User: The target is the CBM6 domain of a putative beta-glucuronidase from Formosa agariphila: VDISAEEGVLTGAAKPSREAHRFKGSGFVDFKGGEGSITWYQENDGEPGDYSIRFRYMHNNHGKLHPMKLYVNDEYVRTIEFEPTGGWEKEWKFVPTIIVLQSGANNIKLETTGESGPFIDELFID

The starting design is a 91-residue minibinder: MKTIIIEFDDNLEDAVKKFIKNLKDAFGIDLPEEIAEKVIKEYFKEAKKVKDGKKISTQVQVKFDGKMYYFLARIIKEDGKYEFTAFVLIN

Where do they meet?

Advisor: The binder's sheet lies against target strands, mainly Val77 to Ile80 and Phe94 to Val100, with the target's Asp50, Ser52, Arg54, Glu81 and Glu83 nearby. All structures are predicted, and each effect comes from comparing computed interfaces rather than from measurement.

User: With the starting design as the template, what does Q59N/Q61L/L72I/F87Y do?

Advisor: Binder Gln59 hydrogen-bonds to target Thr97 and the Pro96 backbone. Binder Gln61 rests on target Glu81, Leu72 on target Arg78 and Ile98, and Phe87 on that same isoleucine. The combination is predicted to be very harmful. No reliable binding arrangement emerges, and no single swap can be blamed.

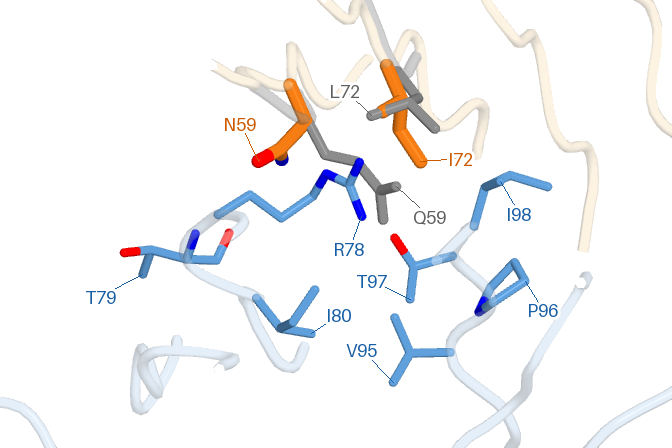
L72I and Q59N near target Arg78 and Pro96 to Ile98, with old side chains gray, new ones orange and target residues blue. Throughout, dashed lines are the polar contacts of just the one model drawn; some don't hold up in repeat predictions, and the text doesn't count them.

User: What about D10I/N11D/L12E/L72I?

Advisor: Binder Asp10, Asn11 and Leu12 have no lasting contact with the target, while Leu72 touches target Arg78 and Ile98. This variant is predicted to be harmless, with no real gain, so the template stays. Binder Ile72 meets target Thr97 and Ile98, suggesting that a different aliphatic shape also fits here.

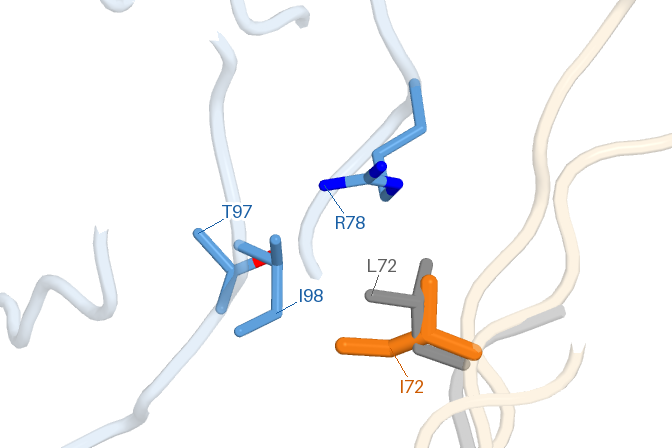
L72I beside target Arg78, Thr97 and Ile98.

User: And Q59T alone?

Advisor: Binder Gln59 bonds to target Thr97 and the Pro96 backbone. Threonine is predicted to be severely harmful, leaving the binder without a dependable placement. It is polar too, but probably too short to reach the glutamine's partners.

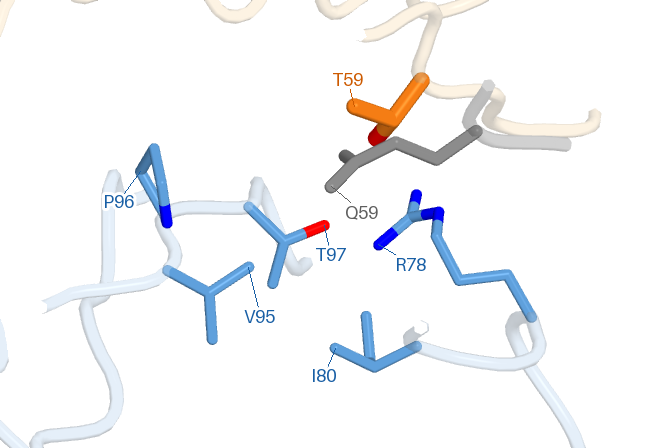
Q59T with target Arg78, Pro96 and Thr97.

User: How does Q61E fare?

Advisor: Binder Gln61 lies against target Glu81. The swap is predicted to be very harmful, and no convincing complex forms. The shape hardly changes, so the likely cause is a new negative charge repelled by target Glu81 and Glu83.

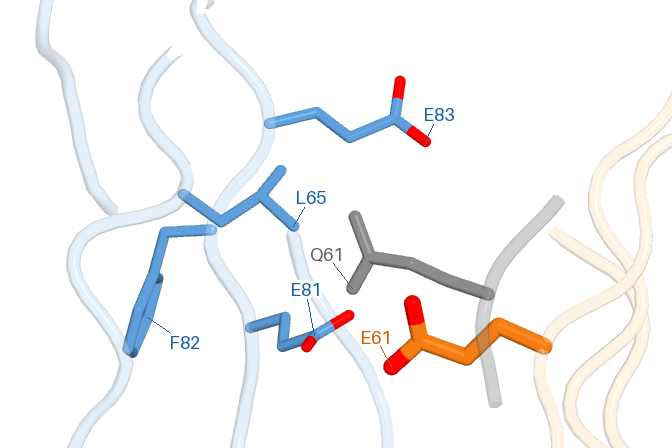
Q61E near target Glu81, Phe82 and Glu83.

User: What happens with F87Q?

Advisor: Binder Phe87 sits against target Ile98. Replacing it is predicted to be strongly harmful. The glutamine only grazes that isoleucine, and binder Met1 and Asn91 lose contact with target Pro96. A polar amide is probably a poor substitute for the ring's hydrophobic surface.

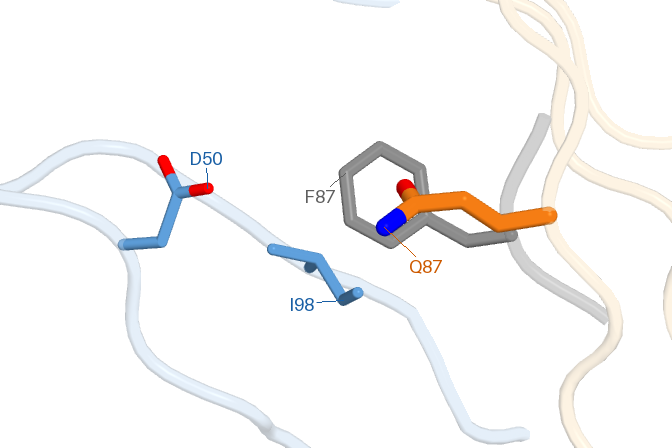
F87Q with target Asp50 and Ile98.

User: And T3I?

Advisor: Binder Thr3, on the first strand, just brushes target Ile98. This swap is predicted to be slightly helpful, and it enters the template. Ile3 only skims target Ser52, which binder Met1 stops touching, so the contacts do not explain the gain.

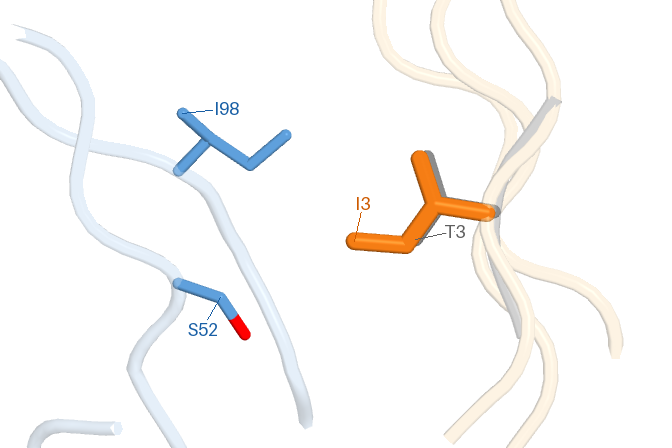
T3I near target Ser52 and Ile98.

User: What does M1N/S57W/M68K/F87K do?

Advisor: Binder Met1, Met68 and Phe87 touch target Pro96, Glu83 and Ile98 respectively, and Ser57 hydrogen-bonds to target Arg78 and the Val77 backbone. Together the swaps are predicted to be very harmful, with no trustworthy docking. Losing the serine's bonds or putting a charge beside target Ile98 could contribute, but neither is isolated.

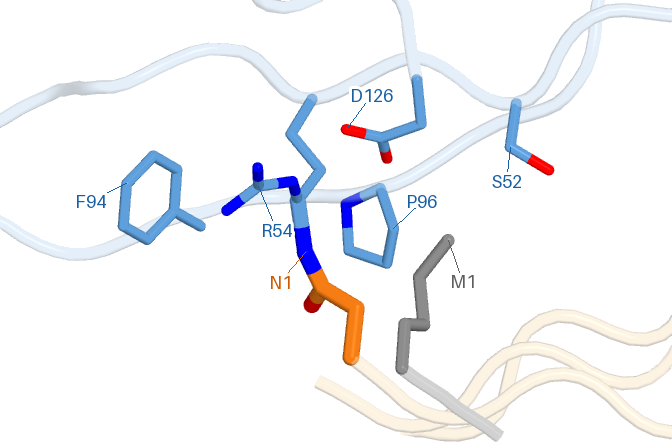
M1N near target Ser52, Arg54 and Pro96.

User: How about L89H?

Advisor: Binder Leu89, on the fourth strand, lies across target Pro96, Thr97 and Ile98. Histidine is predicted to be severely harmful, and the binder's position becomes uncertain. A flat, polar ring probably fits this largely nonpolar patch poorly.

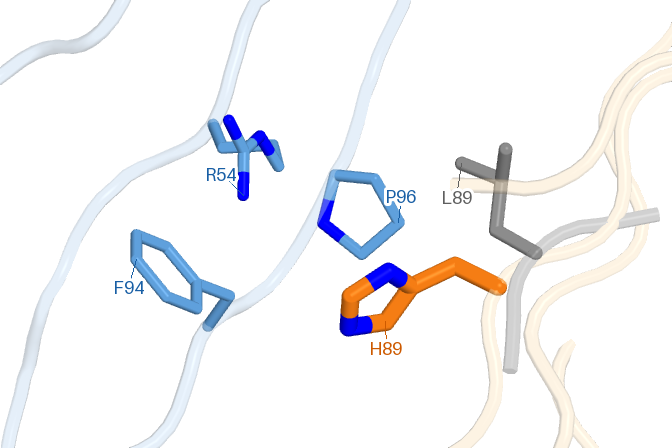
L89H near target Arg54, Phe94 and Pro96, with the old binder laid onto the new pose.

User: And D10V/K18I/L72I/N91L?

Advisor: Binder Asp10 and Lys18 make no persistent target contact. Leu72 touches target Arg78 and Ile98, while the binder's terminal Asn91 bonds to the target's Phe94 backbone and rests on its Pro96. The set is predicted to be helpful and becomes the template. Binder Ile72 meets target Thr97 and Ile98, Leu91 spreads over target Arg54, Phe94 and Pro96, and Gln61 gains a bond to the target's Glu81 backbone. Broader nonpolar packing may help, though the credit belongs to the group.

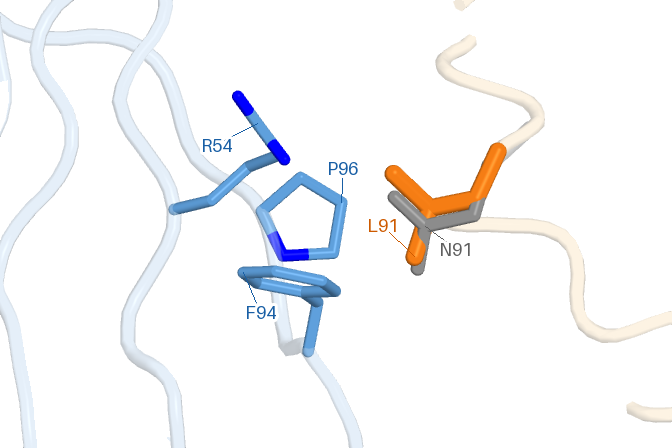
N91L with target Arg54, Phe94 and Pro96.

User: What does Q61N do?

Advisor: Binder Gln61 now both leans on target Glu81 and bonds to its backbone. Shortening it is predicted to be helpful, and the swap is carried forward. Asn61 keeps the bond without the packing, and binder Ile72 gains contact with target Arg78. The shorter amide, still uncharged, may hold that bond with less flexibility to give up.

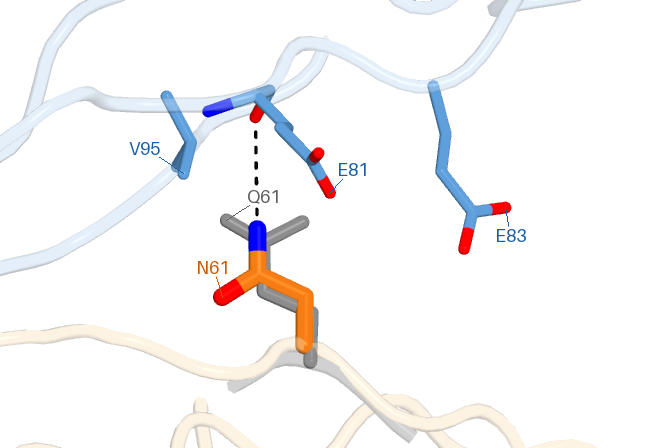
Q61N near target Glu81, Glu83 and Val95.

User: What about I56V?

Advisor: Binder Ile56, on the second strand, has no regular target partner. Valine is predicted to be harmless but no better, so the template stands. It also stays off the target, which probably explains the indifference, although binder Ser57 trades its bond to the target's Val77 backbone for packing against target Arg78.

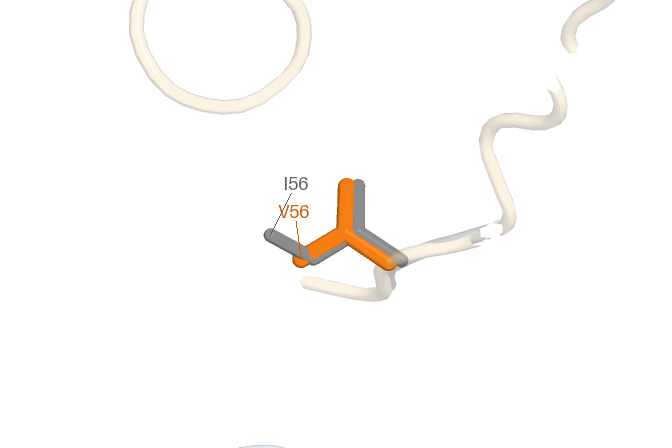
I56V, with no target residue close enough to draw.

User: And L91I?

Advisor: Binder Leu91 covers target Arg54, Phe94 and Pro96. The swap is predicted to be harmless, changing little, and is not kept. Ile91 retains target Phe94 and Pro96, while both it and binder Met1 lose target Arg54, suggesting that the arginine contact is dispensable.

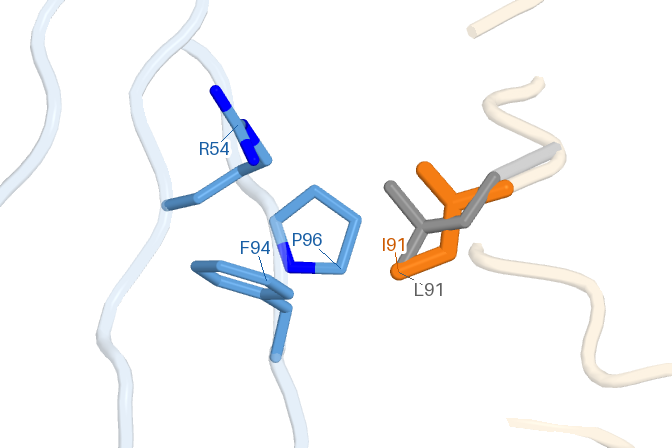
L91I beside target Arg54, Phe94 and Pro96.

User: How does S57Q/Q59E/N61H/Y70F fare?

Advisor: Binder Ser57 hydrogen-bonds to target Val77 and Arg78, Gln59 to target Pro96 and Thr97, and Asn61 to target Glu81. Binder Tyr70 rests on target Val95 and Pro96. The variant is predicted to be very harmful. Phe70 keeps that packing, but Gln57 bonds to the target's Ile98 backbone, Glu59 forms a salt bridge with target Arg78 while keeping target Thr97, and His61 scarcely reaches that arginine. The new pairings probably cannot replace the second strand's original bonds to the target backbone.

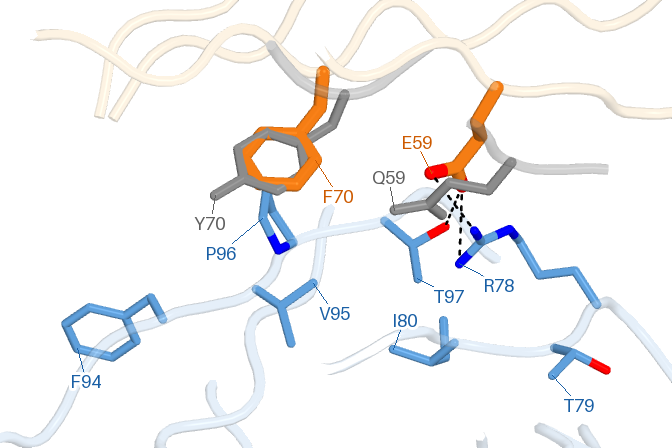
Q59E and Y70F with target Arg78 and Val95 to Thr97.

User: What about D65E/I72V/F87W/L91N?

Advisor: Binder Asp65 has no stable target contact. Ile72 touches target Arg78, Thr97 and Ile98, Phe87 touches target Ile98, and Leu91 covers target Arg54, Phe94 and Pro96. The set is predicted to be harmless, roughly a tie, so the template is unchanged. Val72 keeps only target Ile98, whereas Trp87 reaches target Asp50 as well as Ile98. Binder Asn91 and Tyr70 bond to the target's Phe94 backbone. Gains and losses may cancel.

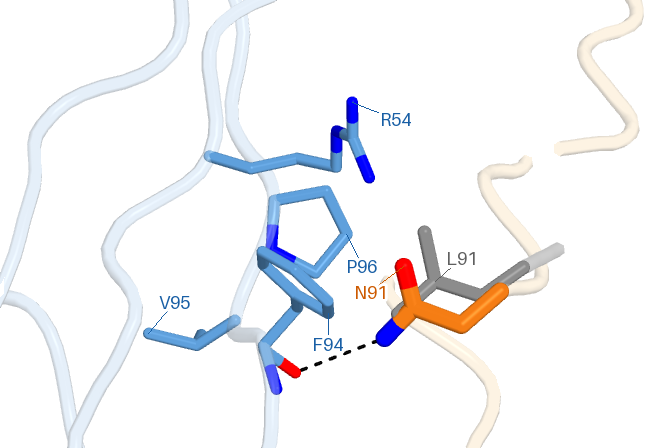
L91N near target Arg54, Phe94 and Pro96.

User: And I72E?

Advisor: Binder Ile72, on the third strand, nestles against target Arg78, Thr97 and Ile98. Glutamate is predicted to be strongly harmful. It forms a salt bridge with that arginine and bonds to target Thr97 and the Ile98 backbone, but binder Gln59 loses its bonds to target Pro96 and Thr97, and Ser57 its bond to target Val77. The charge seems to disrupt its neighbours' network while removing hydrophobic cover.

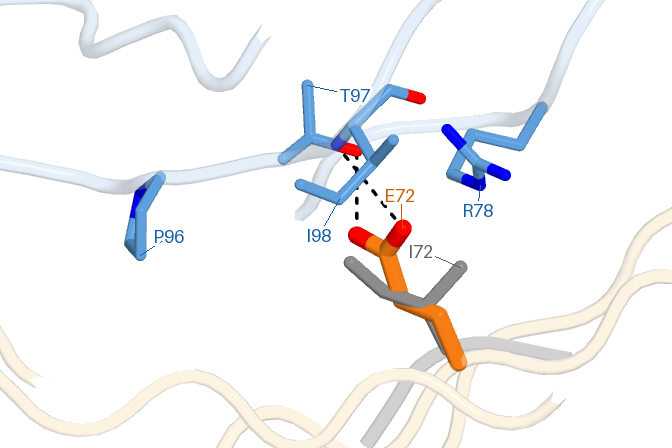
I72E among target Arg78, Pro96, Thr97 and Ile98.

User: Which design comes out best overall?

Advisor: The one carrying T3I/D10V/K18I/Q61N/L72I/N91L, which is predicted to be far better than the start and has a confidently modelled interface: MKIIIIEFDVNLEDAVKIFIKNLKDAFGIDLPEEIAEKVIKEYFKEAKKVKDGKKISTQVNVKFDGKMYYFIARIIKEDGKYEFTAFVLIL

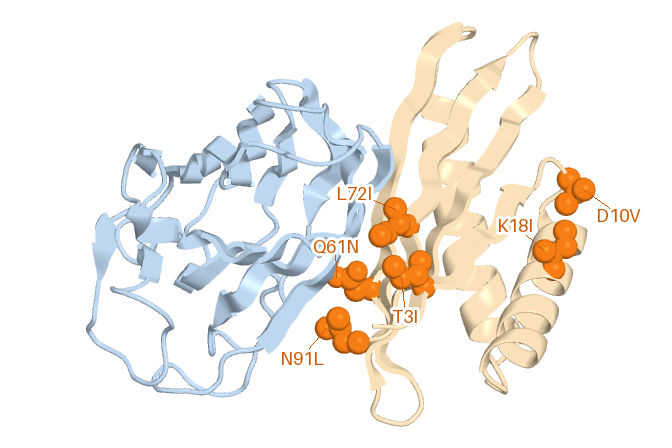
The final complex, with the target pale blue, the binder pale orange and side chains that differ from the start as orange spheres.

User: So what does this target want from a binder?

Advisor: The predictions favor neutral hydrogen-bonding side chains on the binder's second strand: Ser57 for target Val77 and Arg78, the long Gln59 for target Pro96 and Thr97, and the shorter Asn61 for the target's Glu81 backbone.

Alongside, they favor hydrophobic cover over target Phe94 to Ile98, supplied by binder Tyr70, an aliphatic residue at 72, an aromatic at 87 and Leu89. Binder position 91 appears more tolerant. Binder Arg74 pairs with target Asp50, though no variant tests it.

In the binder, they argue against threonine at 59, negative charge at 61 or 72, and polar replacements at 87 or 89. A new salt bridge appears to be a poor trade when it displaces hydrogen bonds to the target's backbone.